# Designing a nanobody against a Thermoproteota PIN domain nuclease

Target, a PIN domain nuclease from Thermoproteota: MSYIDTSIIVAALDPQDPRFKKARALLEEEGDKVISEVVLAELASIVARREGITSSIASRLGLSREEALIAILLYILKRFNLRYKSIENTTRLPLIGKVYRPIATAVELAPWAKLRTLDLLHVAYVKLMKNGGEPIRKLVTADSDFKKARRLLKEEVCIDLHIITC

Starting nanobody (VHH): QVQLQESGGGLVQPGGSLRLSCAASGRITGSFARSWFRQAPGKEREFVATAFLGFGITFYADSVQGRFTVSRDNAKNTVYLQMNSLKPEDTAVYYCAILDLDNLINPELYWGQGTQVTVSS

The predicted pose of the binder on its target:
């Protein structure tokens, strides 16, 4: 099973992306694939920020902008057979208190992986999903910044990192 | 290239029924929705119904909710619009459309030629 980073999905939906062919082939040929809440949020943000896409689809299909955005997200999940998984619990951090568990896990990982916030959250979700019994073997990304996390992923999460490049 | 062919239009009395068909042919990779639109003379084209492929989800315009039903025959790659309890205000040219999101940056929308529905005494 592979955890799919947002960058792969975006590349697979844009024929002008230099990684399009590799990303599309990977998503169509890869077996069991999982995504998290952060992937869903990133996809929603990227689609909504692409000027005119959501509003054009809403107008053409007679939907609200919200309905069109949700429908686009559902299409992406179905098109690439992506299984969505959420984390529904909290934990306590010393002195801070009750924190949503993926955020707390990201805080604990932050000193060991110099990643941007959203990339750090991807690692946190993979760790939690694997510890929760998901048979995740690798994280797949088109973002070379994840190289910084390769050792952390291998040693602390026991998964491989697969980076798609041009 | 996707091609769409509507059929089943005609003249019907108020309260009557018609069934429209939309057959699709050609490559439909990444197709997202099959939709019905209509355009009355002097009016803008308006949404009637959309079936989202692979999700079992259908949306209807408020003006047709409860009277119109979308169904599918996947083997024939055909979508149907069953129109019941027809009213004179349903008089329009009905268009089938497919939205293909295989290219998210520039999604492709394909239209049929349209079929005339006239509801009149």
């Amino acid at each position: 099973m592979s955890y799919i980073d947002t960058s792969i999905i975006v590349a697979a939906l844009d024929p002008q992306d230099p990684r399009f062919k590799k990303a599309r082939a990977l998503l169509e040929e890869e077996g069991d694939k999982v995504i998290s809440e952060v992937v869903l949020a990133e996809l929603a943000s990227i689609v909504a920020r692409r000027e005119g896409i959501t509003s054009s689809i809403a107008s053409r299909l007679g939907l609200s902008r919200e309905e069109a955005l949700i429908a686009i997200l559902l299409y992406i999940l179905k098109r690439f057979n992506l299984r969505y998984k959420s984390i529904e619990n909290t934990t306590r951090l010393p002195l801070i208190g009750k924190v949503y568990r993926p955020i707390a896990t990201a805080v604990e990982l932050a000193p060991w992986a110099k990643l941007r916030t959203l990339d750090l959250l991807h690692v946190a979700y993979v760790k939690l999903m694997k510890n929760g019994g998901e048979p995740i073997r690798k994280l797949v990304t088109a973002d070379s910044d994840f190289k910084k996390a390769r050792r952390l992923l291998k040693e602390e999460v026991c998964i491989d990192l697969h980076i798609i490049t041009c | 290239q996707v091609q769409l062919q509507e059929s089943g239009g005609g003249l019907v009395q108020p309260g009557g029924s018609l069934r429209l068909s939309c057959a699709a042919s050609g490559r439909i990779t990444g197709s997202f929705a099959r939709s019905w639109f209509r355009q009355a003379p002097g009016k803008e084209r308006e949404f009637v119904a959309t079936a989202f492929l692979g999700f079992g989800i259908t949306f209807y315009a408020d003006s047709v909710q409860g009277r119109f039903t979308v169904s599918r025959d996947n083997a024939k790659n055909t979508v149907y619009l069953q129109m019941n309890s027809l009213k004179p205000e349903d008089t329009a040219v009905y268009y089938c459309a497919i939205l293909d999101l295989d290219n998210l940056i520039n999604p492709e929308l394909y239209w049929g030629q349209g079929t005339q529905v006239t509801v009149s005494s």

The site is mostly helical. It includes the target's nonpolar L13, P15, I53, I57, L61, L63, A71, I72 and L74, aromatic Y75, polar S56, acidic D14 and E67, and basic R24, R50, R60, K78 and R79.

Numbering is sequential along each chain, not an antibody scheme, and every substitution is in the nanobody. All structures and binding effects are computed, so experiments could tell a different story.

## 1. P107E

P107 lies in CDR3 of the starting design, which has no reliably modelled placement on the target.

The substitution is predicted to improve binding and gives the new running best. E107 lies against target I53 and R60, hydrogen-bonds to S56 and forms a salt bridge with R60. This charge pairing may help anchor the loop.

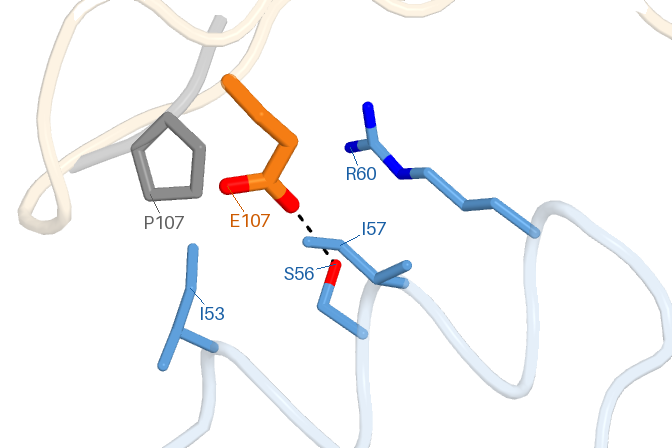
P107E near target I53, S56, I57 and R60, with the old side chain gray, the new one orange and target residues blue. Only one of the repeated predictions is pictured each time, with dashes for its possible hydrogen bonds; some don't hold up in repeat predictions, and the text doesn't count them.

## 2. F32W, S35T, L99A, L104Q

In CDR1, F32 rests on target I57, A71, I72 and Y75, while S35 grazes L61. In CDR3, L99 contacts target I57 and L61, and L104 contacts L13 and R50, sharing a backbone hydrogen bond with L13.

The set is predicted to be highly deleterious and is dropped. No dependable complex emerges. Three hydrophobic contact residues change together, so blame cannot be assigned.

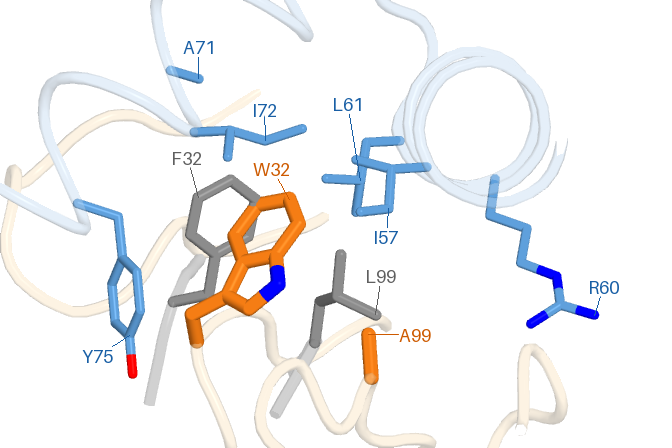
F32W and L99A near target I57, L61, A71, I72 and Y75.

## 3. G54L

G54, in CDR2, only brushes target K78.

The calculation favors leucine, and it is carried forward. L54 sits against target Y75, K78 and R79, probably covering the ring and the aliphatic stems of the basic side chains, which glycine cannot do. Nanobody A33 and T50 also gain contacts with target L61.

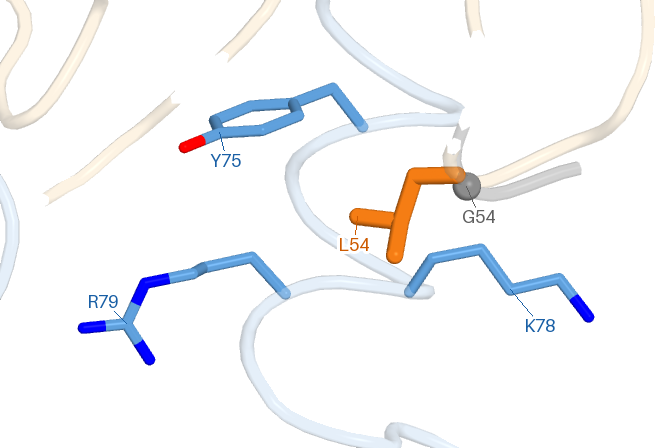
G54L near target Y75, K78 and R79.

## 4. F52Y, L54M, L101F, D102S

In CDR2, F52 contacts target L61, L63 and A71, and L54 covers Y75, K78 and R79. In CDR3, L101 lies on target I57 and Y75, its backbone hydrogen-bonding to Y75. D102 holds target R24 through a salt bridge and a backbone hydrogen bond.

Together these are predicted to weaken binding greatly, so the running best stands. The binding mode becomes uncertain, perhaps through disturbed hydrophobic packing, though no substitution is isolated.

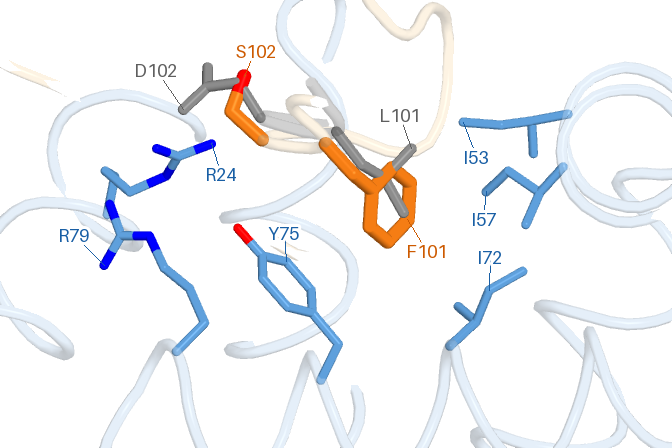
L101F and D102S near target R24, I53, I57, I72 and Y75.

## 5. I28T, N103D, I105S, L109I

I28, in CDR1, has no persistent contact. In CDR3, N103 touches target L13 and P15, I105 touches D14 and P15, and L109 leans on R60.

The combination is predicted to be neutral and is not kept. D103 retains the asparagine's contacts, while S105 and I109 only skim target R50 and R60, respectively. New packing on target I53 may offset contacts lost at L61.

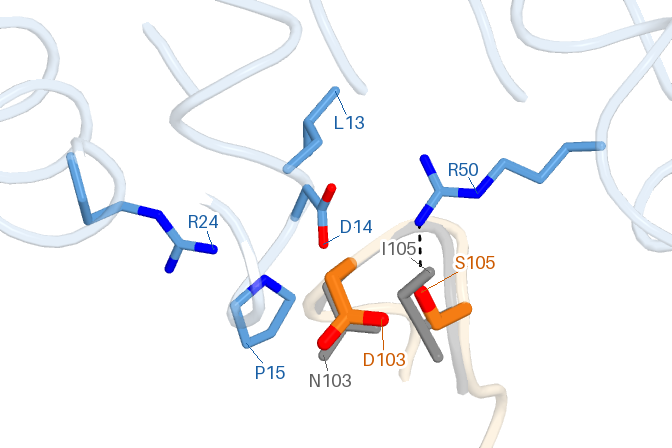
N103D and I105S near target L13, D14, P15 and R50.

## 6. G30D

The backbone of G30, in CDR1, hydrogen-bonds to target Y75.

Aspartate is predicted to impair binding here, and the running best keeps glycine. D30 packs and hydrogen-bonds with target Y75 and pairs with R79, but nanobody N103 and L104 lose contacts around target L13 and R50, including the backbone bond to L13. In this background, those losses may outweigh the new salt bridge.

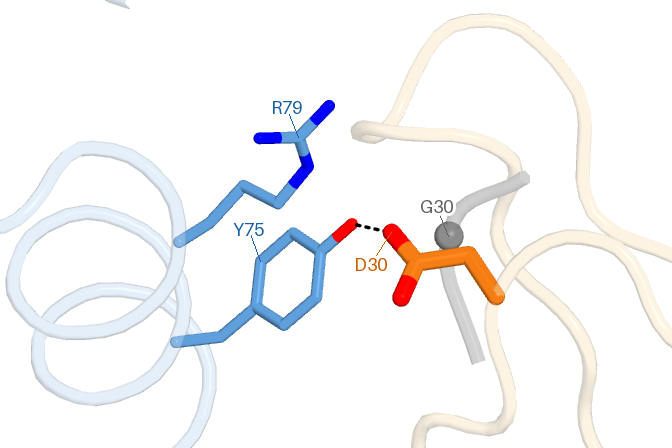
G30D near target Y75 and R79.

## 7. T50M, F55W, F59L, L99W

In CDR2, T50 touches target L61 and hydrogen-bonds to its backbone, F55 covers A71, L74, Y75 and K78, and F59 meets L63 and E67. L99, in CDR3, contacts target I57 and L61.

This candidate is strongly disfavored by the calculation and set aside. The model cannot settle on a placement. Two added tryptophans could crowd the interface, but the other changes may also contribute.

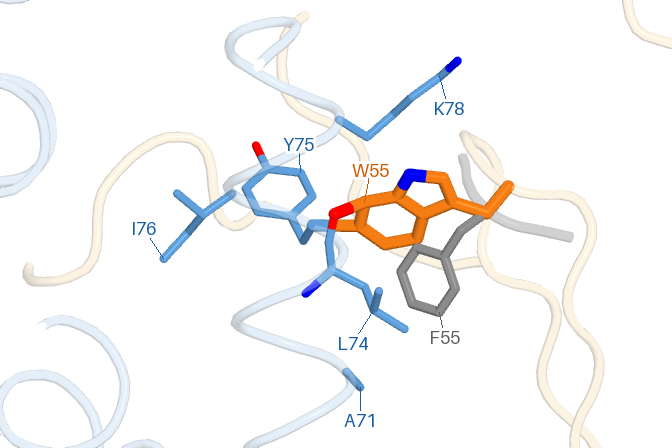
F55W near target A71, L74, Y75 and K78.

## 8. S35A

S35, in CDR1, makes only glancing contact with target L61.

Alanine is predicted to be beneficial and joins the running best. Its contact is just as marginal, so the interface does not explain the gain. Removing a hydroxyl may suit nonpolar surroundings.

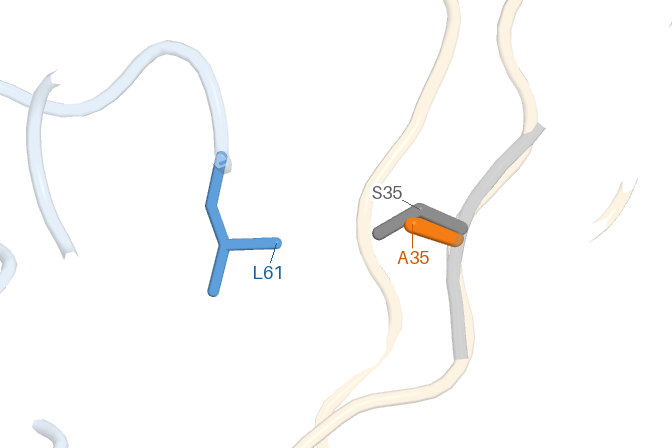
S35A near target L61.

## 9. F32W

F32, in CDR1, nestles among target I57, L61, A71, I72 and Y75.

Even alone, tryptophan is predicted to be severely damaging, and phenylalanine stays. No reliable complex remains, suggesting that the larger indole does not fit this hydrophobic pocket. This substitution could account for the outcome of candidate 2.

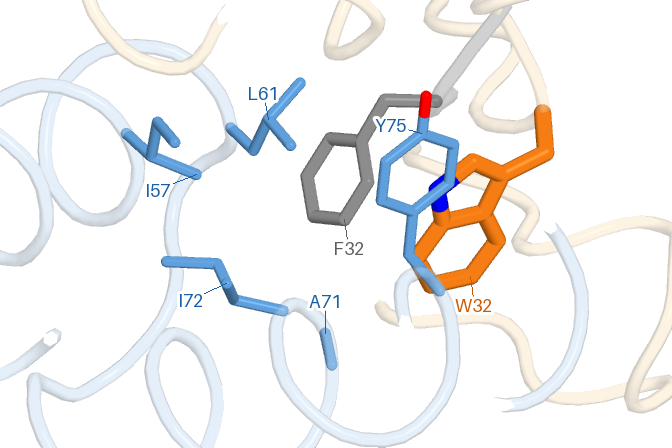
F32W near target I57, L61, A71, I72 and Y75.

## 10. F32M, L54V, L101F, L109E

F32 occupies the same pocket, and L54 rests on target Y75 and K78. L101 contacts target I57, I72 and Y75, while L109 touches R60.

The calculation heavily disfavors the set, which is discarded. Again there is no trustworthy placement. Reshaping the residues around target Y75 is a plausible cause. L101F also appears in candidate 4, but never alone.

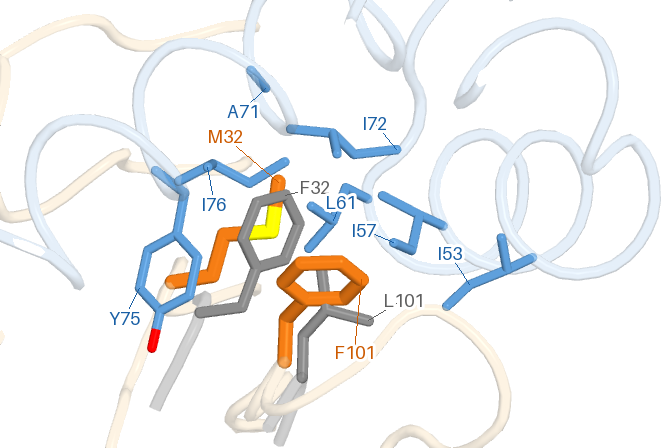
F32M and L101F near target I53, I57, L61, I72 and Y75.

## 11. T29E, R34M, D100L, I105N

In CDR1, T29 grazes target R79 and R34 has no lasting contact. In CDR3, D100 likewise has none, while I105 lies on target D14 and P15.

These substitutions are predicted to strengthen binding, and all four are kept. N105 hydrogen-bonds to target D14 and R50, so an amide seems suited to this charged edge. E29, M34 and L100 make no stable contacts but might act through loop shape or overall charge, so the credit cannot be divided.

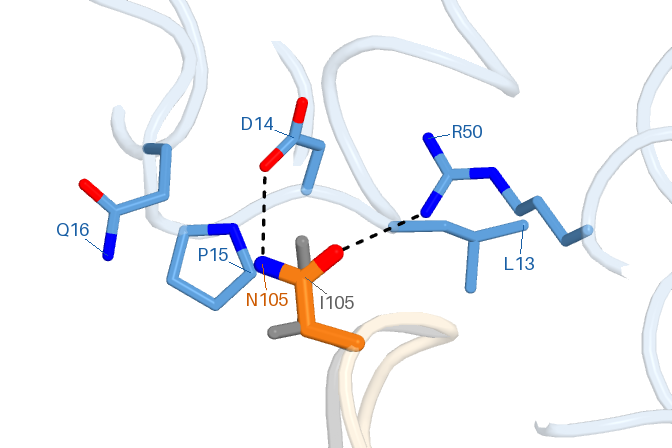
I105N near target D14, P15 and R50.

## 12. L109I

L109, in CDR3, leans on target R60.

Isoleucine is predicted to be tolerated, without a clear gain, so leucine stays. I109 keeps the contact, and nanobody framework residue F37 also reaches target R60. Side-chain branching seems to matter little here.

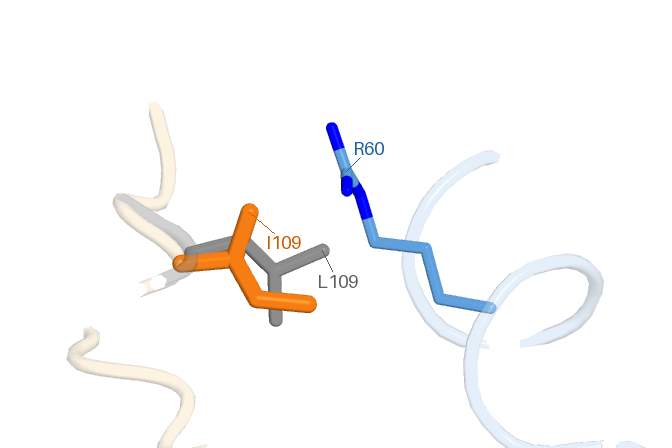
L109I near target R60.

## 13. I57M, F59Y, N105W, L109Y

In CDR2, nanobody I57 skims target L74, and F59 meets L63 and E67. In CDR3, N105 hydrogen-bonds to target D14 and R50, and L109 touches R60.

Predicted to be deleterious, this candidate is not retained. M57, Y59 and Y109 keep their predecessors' partners. W105 packs against target D14 and R50 but hydrogen-bonds only to D14. Nanobody F32, T50 and L99 all lose contact with target L61, so the added bulk may shift the interface.

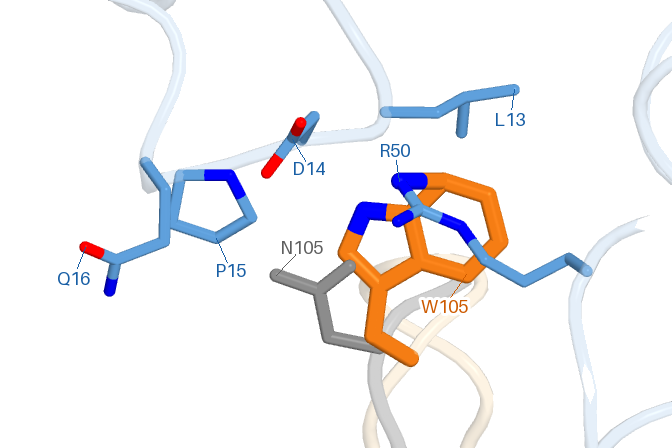
N105W near target D14, P15 and R50.

## 14. D102P

D102, in CDR3, engages target R24 with both a salt bridge and a backbone hydrogen bond.

Proline is predicted to leave binding about the same, and the running best is unchanged. The backbone bond survives while the salt bridge disappears, suggesting that the charge is dispensable.

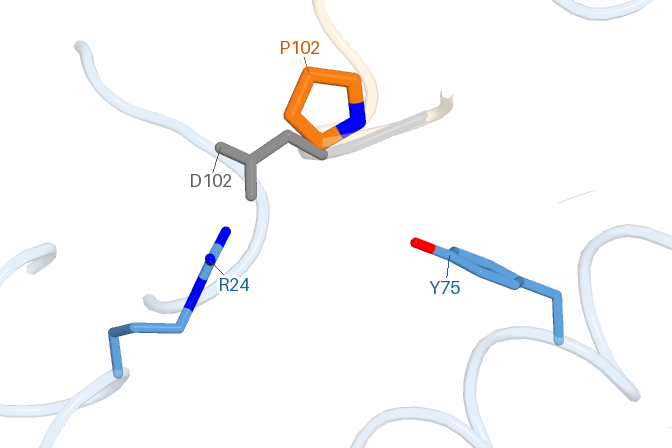
D102P near target R24 and Y75.

## 15. G30D, L99I, D102P, N106R

G30, in CDR1, bonds through its backbone to target Y75. In CDR3, L99 contacts target I57 and L61, D102 pairs with R24, and N106 brushes I53.

The combination is predicted to be advantageous and becomes the running best. D30 forms salt bridges with target R24 and R79, and the backbone bonds at positions 30 and 102 persist. Of L99's partners, I99 keeps only L61, and R106 sits near the like charge of target R60.

Unlike in candidate 6, the contacts with target L13 survive. Removing D102 may free target R24 for D30, although other substitutions, including those kept in between, could also explain the reversal.

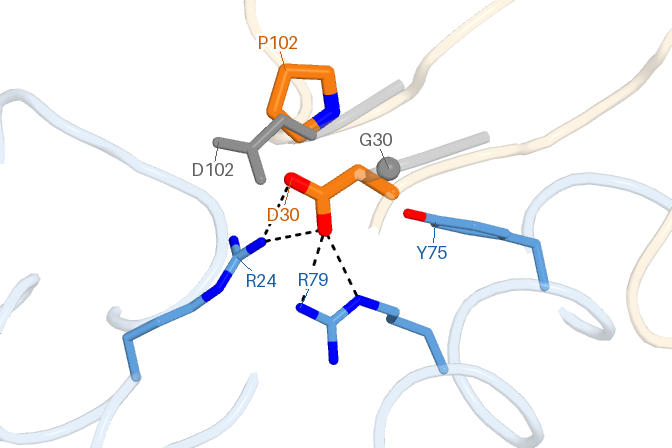
D102P and G30D near target R24, Y75 and R79.

## 16. F59E, L101R, E107I, L109M

F59, in CDR2, rests on target L63. In CDR3, L101 contacts target I53, I57, I72 and Y75, E107 bonds to S56 and R60, and L109 touches R60.

This set is predicted to impair binding sharply and is dropped. R101 and E59 scarcely reach target Y75 and L63, respectively, while M109 stays on R60. I107 lies on target I53, I57 and R60 without the glutamate's polar bonds, and nanobody D30 and P102 both release target R24. Placing charges on nonpolar surfaces while removing salt bridges probably contributes.

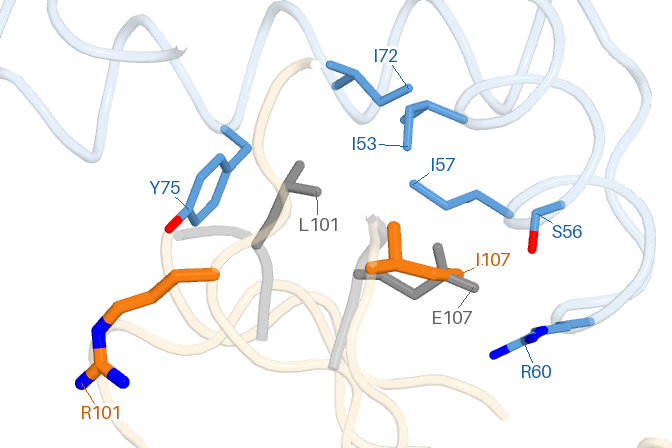
E107I and L101R near target I53, S56, I57, R60, I72 and Y75.

## The resulting design

Candidate 15 is the best overall: QVQLQESGGGLVQPGGSLRLSCAASGRIEDSFAMAWFRQAPGKEREFVATAFLLFGITFYADSVQGRFTVSRDNAKNTVYLQMNSLKPEDTAVYYCAIILLPNLNREELYWGQGTQVTVSS

It carries T29E, G30D, R34M, S35A, G54L, L99I, D100L, D102P, I105N, N106R and P107E. It is predicted to bind far better than the start, with a confidently modelled interface.

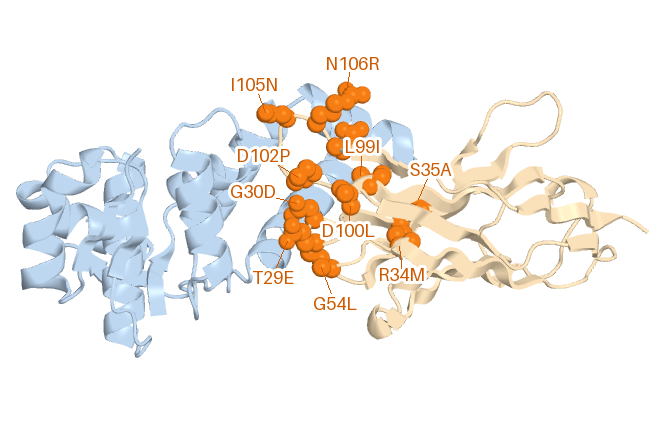
The final complex, with the target pale blue, the nanobody pale orange and side chains that differ from the start as orange spheres.

## What this target wants from a binder

The predictions favor a closely fitted hydrophobic center. Nanobody F32 and L101 cover the surface around target I57, I72 and Y75, while F47, F52, F59 and I99 cover L61 and L63. L54 and F55 extend the packing around target Y75, and alanine is preferred to serine at nanobody position 35.

Around this center, they favor acidic side chains facing the target's arginines: E107 for R60 and, in a suitable background, D30 for R24 and R79. Nanobody N105 offers an amide to target R50, and the backbones of L104 and P102 bond to target L13 and R24. Nanobody position 102 need not be charged, and position 109 accepts leucine or isoleucine.

The clearest thing to avoid is tryptophan at nanobody position 32. Combined substitutions also argue, less directly, against bulkier or charged residues in the hydrophobic center and against giving up E107. Above all, the predictions favor new contacts that leave the existing ones intact.